Student: The target is the bacterial iron import ATP-binding/permease protein IrtA: MRGLGAKDHALTVVDKKVLAPHFVQVRMTSPTLLHDLDTGPAAWLRFWFPGEGSHEYQRGYTITHPDRSTGEFNVNFVLHEPAGPGSAWAKRARPGDTVQAMIYGSTTFEVPDQPATGYLLIGDSASIPAIASIIEALPSGAHIECYLEEHNPADHEIPLPEHPGATVYWVPRQGPGSLAAAIPARDYGGWYAWVAPESGSLKALRPRLRNEFGFTKATSYIQAYWVEGKTMGTRRGLGESSD

The starting minibinder is: GVEDMTREEQLKELREIIAILRKDPGLPYEMVREEFERFLALIDMSGNDDPDDLEVIREVLGLPG

Predicted starting complex, target first:
Amino acid sequence: MRGLGAKDHALTVVDKKVLAPHFVQVRMTSPTLLHDLDTGPAAWLRFWFPGEGSHEYQRGYTITHPDRSTGEFNVNFVLHEPAGPGSAWAKRARPGDTVQAMIYGSTTFEVPDQPATGYLLIGDSASIPAIASIIEALPSGAHIECYLEEHNPADHEIPLPEHPGATVYWVPRQGPGSLAAAIPARDYGGWYAWVAPESGSLKALRPRLRNEFGFTKATSYIQAYWVEGKTMGTRRGLGESSD
Amino acid sequence: GVEDMTREEQLKELREIIAILRKDPGLPYEMVREEFERFLALIDMSGNDDPDDLEVIREVLGLPG
């Protein structure tokens, strides 16, 4: 594995608008990004935000609505308290502000050549931009079941795309097992799973997905999108045993 | 930097980092830029081809945020 995608892209804020309480959309532009990035569904960037000290901290964010003619695209931010580096930056962001990002590690969802029997989409407000882009890309005949963990009652106000085959279920988080418990037990043979919730919820989900439902690396994408309790906090260096 | 180390030293440091990452899935979110770039250099230069280590590396580097 090489770090060749570690090239910086300078991104400039064009506009910011509120889509829901604690959920903002920042439109950005770059002269270089969209020439280099695969902008399929769930494409994301590794941002380098200012944080504690003079350090830059990485956070990944999904891009949506790319416009190759202008170099513009949207990035959606969950605003939370206490804020992490990305949330804190997005709160302060104004037109003309800049931020650096890398393409390195970015992946996209590929619509399968062979239609899946169904699509199991699992996430929360942090992965809604990715899930929304996947829903929009799937053919109208696709059967989609989407489970979204609610971390904030206002999460329900986040706009979601309409799709004739999609049903969206909101699952209140009462603990790290709540999301996993909500997924119906059934035969998922022929299904594809795209799963990107909070890390603790994923820990509870993974045994069900792999062992009970039989999803494999070939039939799923499974990745934690964030870790609850991570804030703009104490820096931990590689090799440290505690915070 | 990393280019001044022997391959044995590079592998040793990389394996130490991987061991820490296995224990703490939140740590990648707290790596500062210099640490992330060092991690990438170690991956590239050490020649580590252990499948279990590569799996950890892919999972960590594919973590959006």
């Amino acid at each position: 594995m090489r770090g060749l995608g570690a090239k910086d892209h300078a991104l400039t804020v064009v506009d910011k608008k509120v889509l829901a309480p604690h959920f903002v959309q920042v439109r950005m532009t770059s002269p270089t990004l969209l020439h280099d990035l695969d902008t399929g569904p769930a494409a994301w960037l590794r941002f380098w935000f200012p944080g504690e000290g003079s350090h830059e901290y990485q956070r990944g964010y999904t891009i949506t609505h790319p416009d190759r003619s202008t170099g513009e695209f949207n990035v959606n931010f969950v605003l939370h308290e206490p804020a992490g580096p990305g949330s804190a930056w997005a709160k302060r962001a104004r037109p003309g502000d800049t931020v650096q990002a890398m393409i390195y590690g970015s992946t996209t969802f590929e619509v399968p050549d062979q239609p899946a029997t169904g699509y199991l989409l699992i996430g929360d407000s942090a992965s809604i931009p990715a899930i929304a882009s996947i829903i929009e890309a799937l053919p109208s005949g696709a059967h989609i079941e989407c489970y979204l963990e609610e971390h904030n009652p206002a999460d329900h106000e986040i706009p979601l795309p309409e799709h004739p085959g999609a049903t969206v279920y909101w699952v209140p988080r009462q603990g790290p097992g709540s999301l996993a418990a909500a997924i119906p037990a059934r035969d998922y043979g022929g299904w594809y799973a795209w799963v990107a919730p909070e890390s603790g919820s994923l820990k509870a989900l993974r045994p069900r997905l792999r062992n009970e439902f039989g999803f494999t690396k070939a039939t799923s994408y499974i990745q934690a999108y964030w870790v609850e309790g991570k804030t703009m906090g104490t820096r931990r260096g590689l090799g440290e045993s505690s915070d | 930097g990393v280019e001044d180390m022997t391959r044995e030293e590079q592998l040793k440091e990389l394996r130490e980092i991987i061991a820490i990452l296995r224990k703490d899935p939140g740590l990648p979110y707290e790596m500062v830029r210099e640490e992330f770039e060092r991690f990438l250099a170690l991956i590239d230069m050490s020649g580590n081809d252990d499948p279990d280590d590569l799996e950890v590396i892919r999972e960590v580097l594919g973590l959006p945020g």

Tutor: All structures and binding effects discussed here are predicted rather than measured.

Student: What do the binder substitutions V32->P and P64->R do? V32 rests against target H55, Y57 and R235, and P64 against target W44, G60 and Y225.

Tutor: Computed binding goes up sharply, making this variant the running best. P32 has only faint contacts, but R64 keeps proline's partners and adds hydrogen bonds to target Y225. Unlike proline, arginine has a backbone NH to donate, which may help, though neither substitution is tested alone.

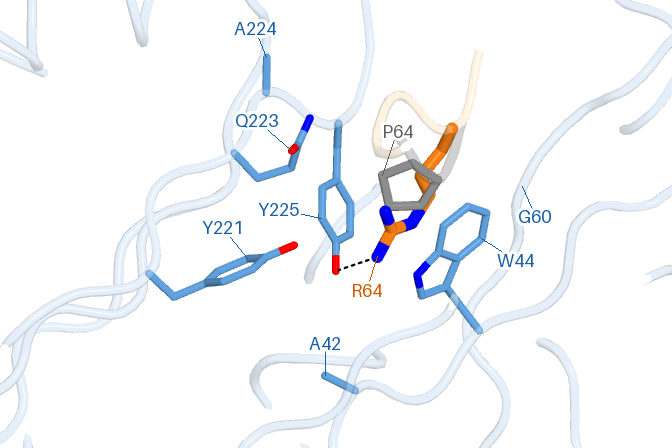
P64->R, with the old side chain gray, the new one orange, and target residues including W44, G60 and Y225 blue. Here and below, any dashes link polar atoms that lie close in one sampled model; a bond that most other predictions lack is treated as absent in the text.

Student: What about L27->H, P28->H and G65->L? L27 lies along target R236, G237 and L238, while the P28 and G65 backbones hydrogen-bond to target Q58 and Y225, respectively.

Tutor: The predicted effect is negative. H28 meets target Q58 and L65 reaches target Y61, V78 and A126, but H27 has no lasting partner. Losing leucine's nonpolar packing at 27 may outweigh the additions.

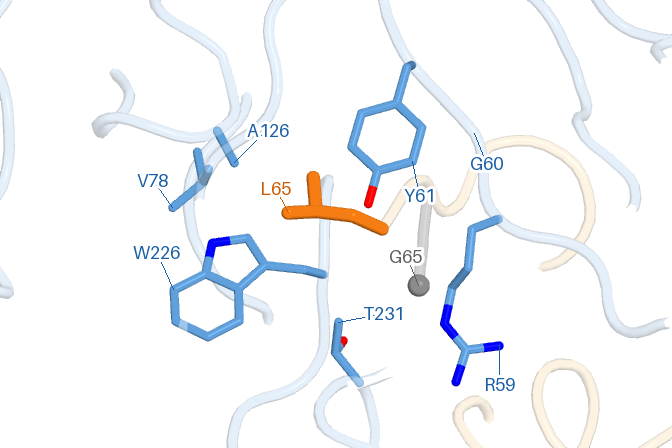
G65->L among target G60, Y61, V78, A126 and T231.

Student: And F36->S with L40->I? F36 sits against target R46, W48 and Q58, and L40 against target Y104.

Tutor: Computed binding is essentially unchanged, so neither is kept. S36 still touches target W48 and hydrogen-bonds to Q58, perhaps offsetting the missing ring, while I40 stays on target Y104.

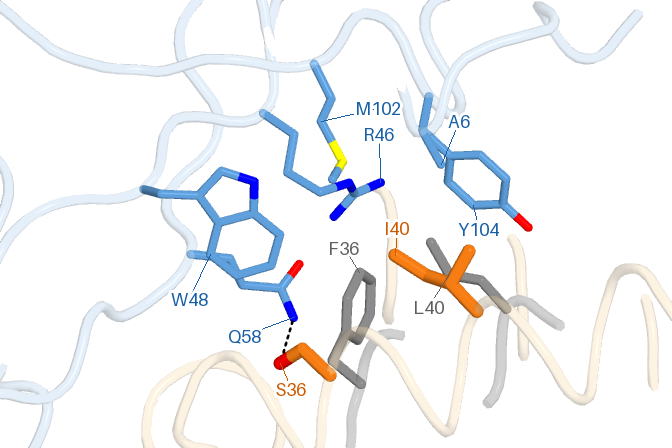
F36->S and L40->I near target W48, Q58 and Y104.

Student: How do L27->D, Y29->W and E35->M fare? L27 and E35 both contact target L238, and Y29 contacts target R59.

Tutor: This variant is predicted to bind far more weakly. W29 adds target W226 and K230, but M35 loses glutamate's hydrogen bond to the target L238 backbone, and D27 puts a charge against that nonpolar residue. Either could be costly.

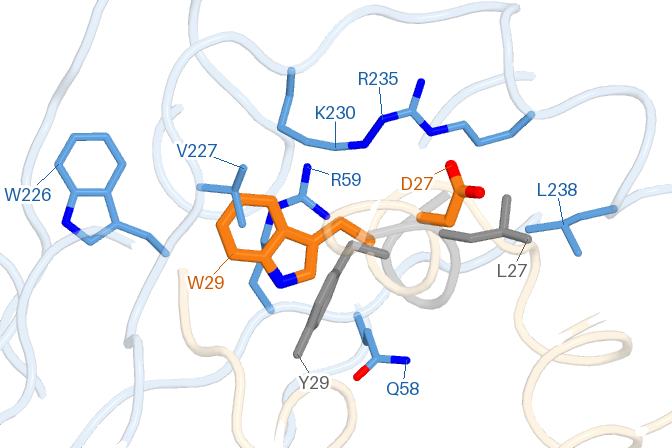
Y29->W and L27->D with target R59, W226, K230 and L238.

Student: What happens with E30->K and D44->M? E30 forms a salt bridge with target R59, and D44 hydrogen-bonds to target Y104.

Tutor: The predicted effect is neutral, and the running best stands. K30 loses the bridge and approaches the like-charged target K230, while M44 finds target M1 and L4. The new nonpolar packing might balance the lost polar contacts.

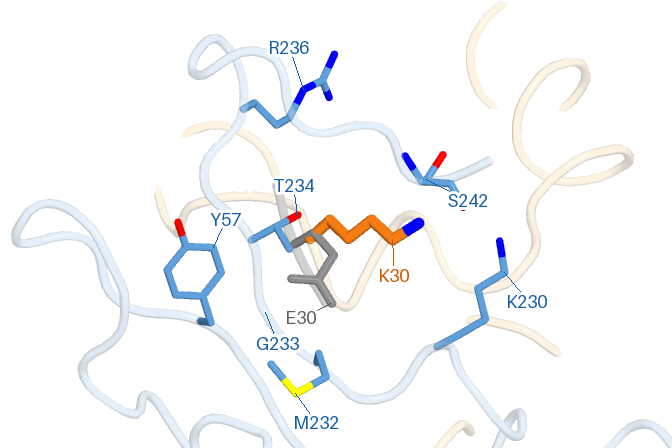
E30->K near target K230, T234 and R236.

Student: What of P28->D, F36->A and G62->Y? P28 and F36 share target Q58, and G62 only grazes target W44, Q223 and A224.

Tutor: Together they are predicted to impair binding severely. D28 hydrogen-bonds to target Q58, A36 loses target R46, and Y62 presses on target W44 and Q223. The binder shifts, possibly to accommodate tyrosine, and its E30 no longer pairs with target R59.

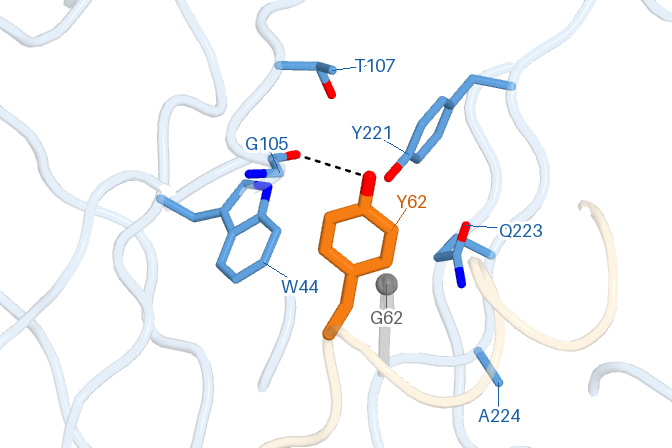
G62->Y beside target W44, G105 and Q223.

Student: Suppose F36->T, R64->D and G65->I come together? F36 covers the target's W48 patch, while R64 and G65 both bond to the backbone of target Y225.

Tutor: Computed binding goes down steeply, and the binder moves. T36 retains only target W48, while D64 and I65 merely brush target T107 and K217. Losing the tail's backbone hydrogen bonds is a likely cause.

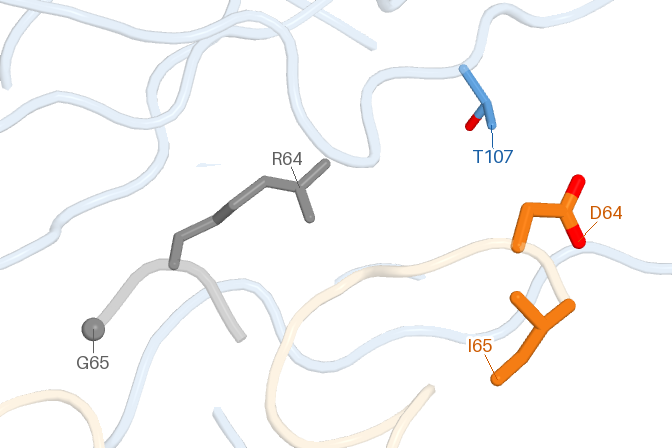
R64->D and G65->I with target T107, the old binder overlaid on the new pose.

Student: And L40->I, I43->H and R64->D? L40 touches target Y104, I43 skims it, and R64 holds target W44, G60 and Y225.

Tutor: The predicted effect is strongly negative. Contacts at binder positions 40 and 43 hardly change, but the pose shifts and D64 trades arginine's partners for target T107. Both variants containing D64 lose this anchor, suggesting that a short, acidic side chain suits it poorly.

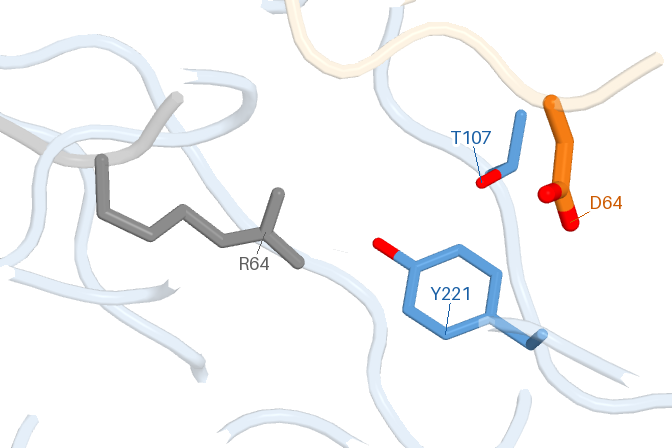
R64->D near target T107 and Y221, the old binder overlaid on the new pose.

Student: What follows from L27->F and L40->V? These leucines contact the target's R236 to L238 stretch and Y104, respectively.

Tutor: The variant is predicted to bind more weakly. F27 keeps target R236 and L238, and V40 keeps target Y104, so the local contacts offer little explanation.

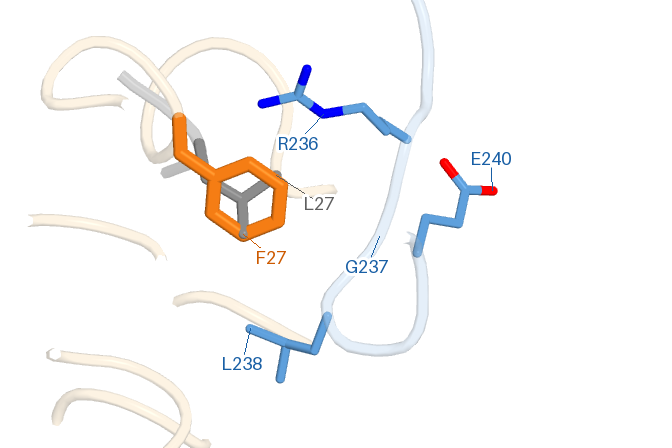
L27->F alongside target R236, G237 and L238.

Student: How about L27->V with I43->M? L27 lines that same target loop, and I43 is at the fringe of target Y104.

Tutor: Computed binding goes down. M43 remains peripheral, while V27 loses steady contact with the target, probably because valine is too short.

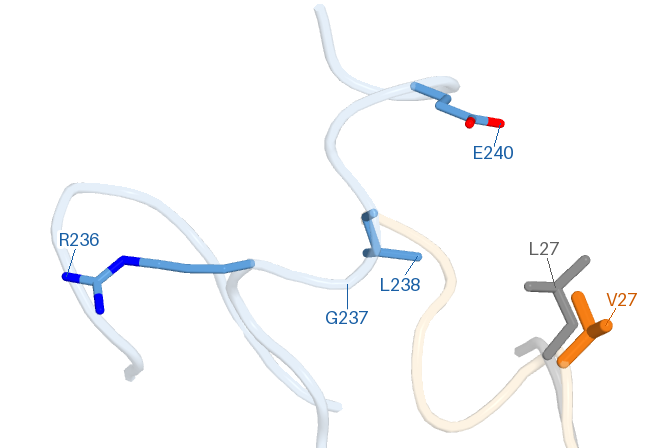
L27->V with target R236, L238 and E240.

Student: What do P28->V, L40->I and G62->A give? P28 bonds to target Q58 through its backbone, L40 meets target Y104, and G62 lies loosely by target W44, Q223 and A224.

Tutor: They are predicted to improve binding, and all three join V32->P and P64->R in the running best. V28 only grazes target Q58, I40 adds target M102, and A62 edges toward target Y221 and Y225. Snugger packing may contribute, but L40->I also appears in variants that bring no gain, so it cannot take the credit alone.

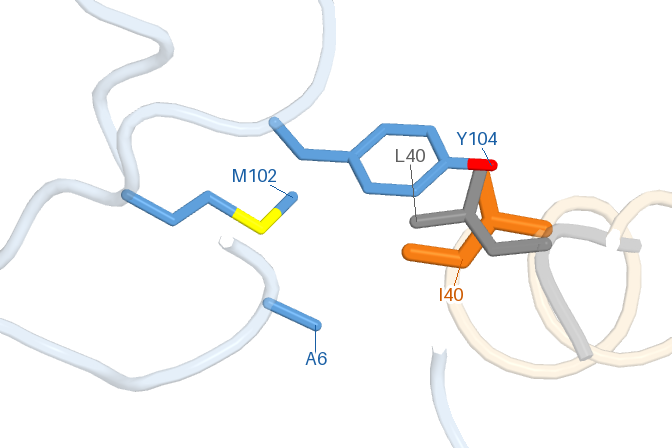
L40->I among target A6, M102 and Y104.

Student: From there, what about P32->T and M45->R? P32 now rests on target H55 and Y57, and M45 scarcely reaches target M1.

Tutor: Computed binding holds level, so neither is carried forward. T32 keeps both aromatic partners and R45 has no stable contact, suggesting some tolerance at both positions.

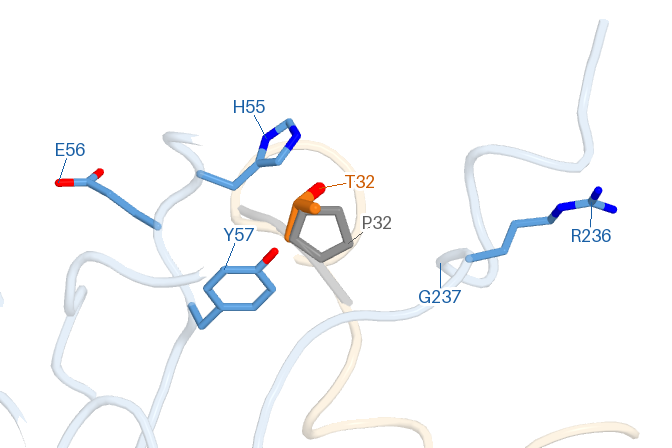
P32->T beside target H55 and Y57.

Student: And I20->Y with E59->Y? I20 lightly touches target L238, as E59 does target R206 and Q223.

Tutor: Predicted binding stays about the same, leaving the running best in place. Y20 settles against target L238 and Y59 against target A224, but extra packing at these margins apparently adds little.

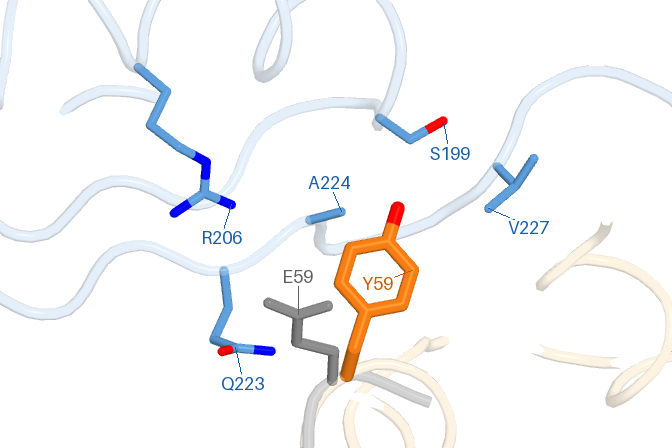
E59->Y near target R206, Q223 and A224.

Student: What comes of F36->H and R38->E? F36 now contacts target R46, W48, Q58 and M102, while R38 has no regular target partner.

Tutor: The pair is predicted to impair binding. H36 keeps target W48 and hydrogen-bonds to Q58 but loses R46 and M102, and binder E38 stays unengaged. Reduced packing may matter, yet serine is tolerated at 36 in an earlier variant, so the charge reversal could also contribute.

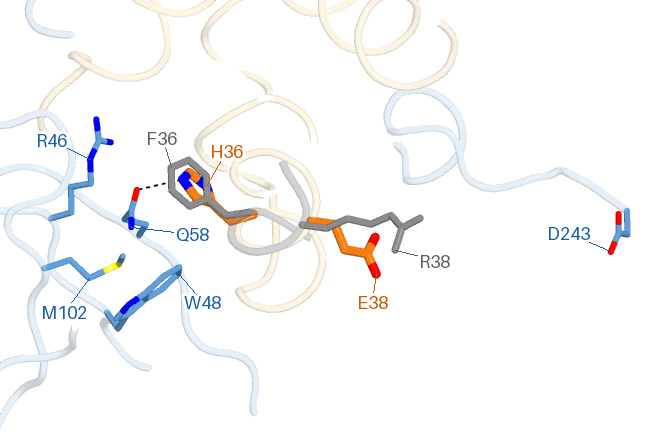
F36->H and R38->E with target R46, W48, Q58 and M102.

Student: How do R33->K and D44->E compare? R33 forms salt bridges with target D8 and E56 and leans on W48, while D44 hydrogen-bonds to target Y104.

Tutor: There is no clear change in computed binding, and neither is kept. K33 preserves both bridges and E44 the hydrogen bond, consistent with each keeping its charge.

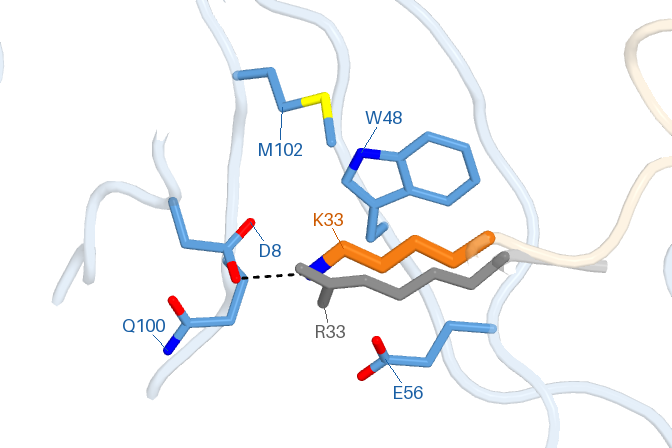
R33->K among target D8, W48 and E56.

Student: Which design is best overall?

Tutor: The one carrying P28->V, V32->P, L40->I, G62->A and P64->R. Its interface is modelled with confidence, and it is predicted to bind far more tightly than the start: GVEDMTREEQLKELREIIAILRKDPGLVYEMPREEFERFIALIDMSGNDDPDDLEVIREVLALRG

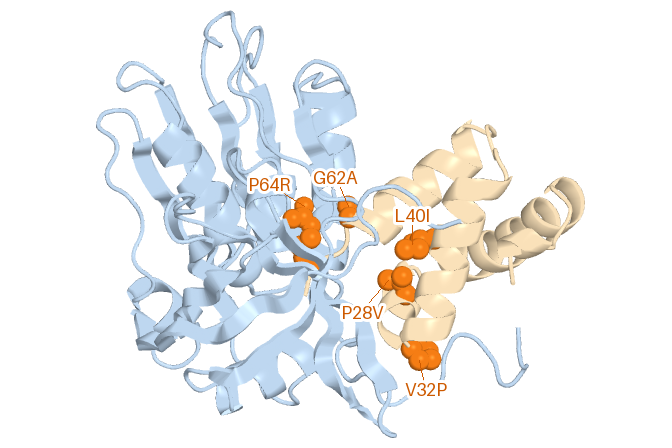
The final complex, with the target pale blue, the binder pale orange, and side chains that differ from the start as orange spheres.

Student: So what does this target want from a binder?

Tutor: The predictions favor a tail whose backbone hydrogen-bonds to target G60 and Y225, with arginine at binder position 64 lying against target W44. They favor leucine at 27 against target L238, and a positive side chain at 33 for target D8 and E56. In the best design, binder F36 and I40 cover target W48, M102 and Y104, binder Y29 meets target R59, and position 62 stays small.

They disfavor aspartate at binder position 64, replacing L27, and possibly a bulky residue at 62. Because every variant combines substitutions, these preferences remain inferences.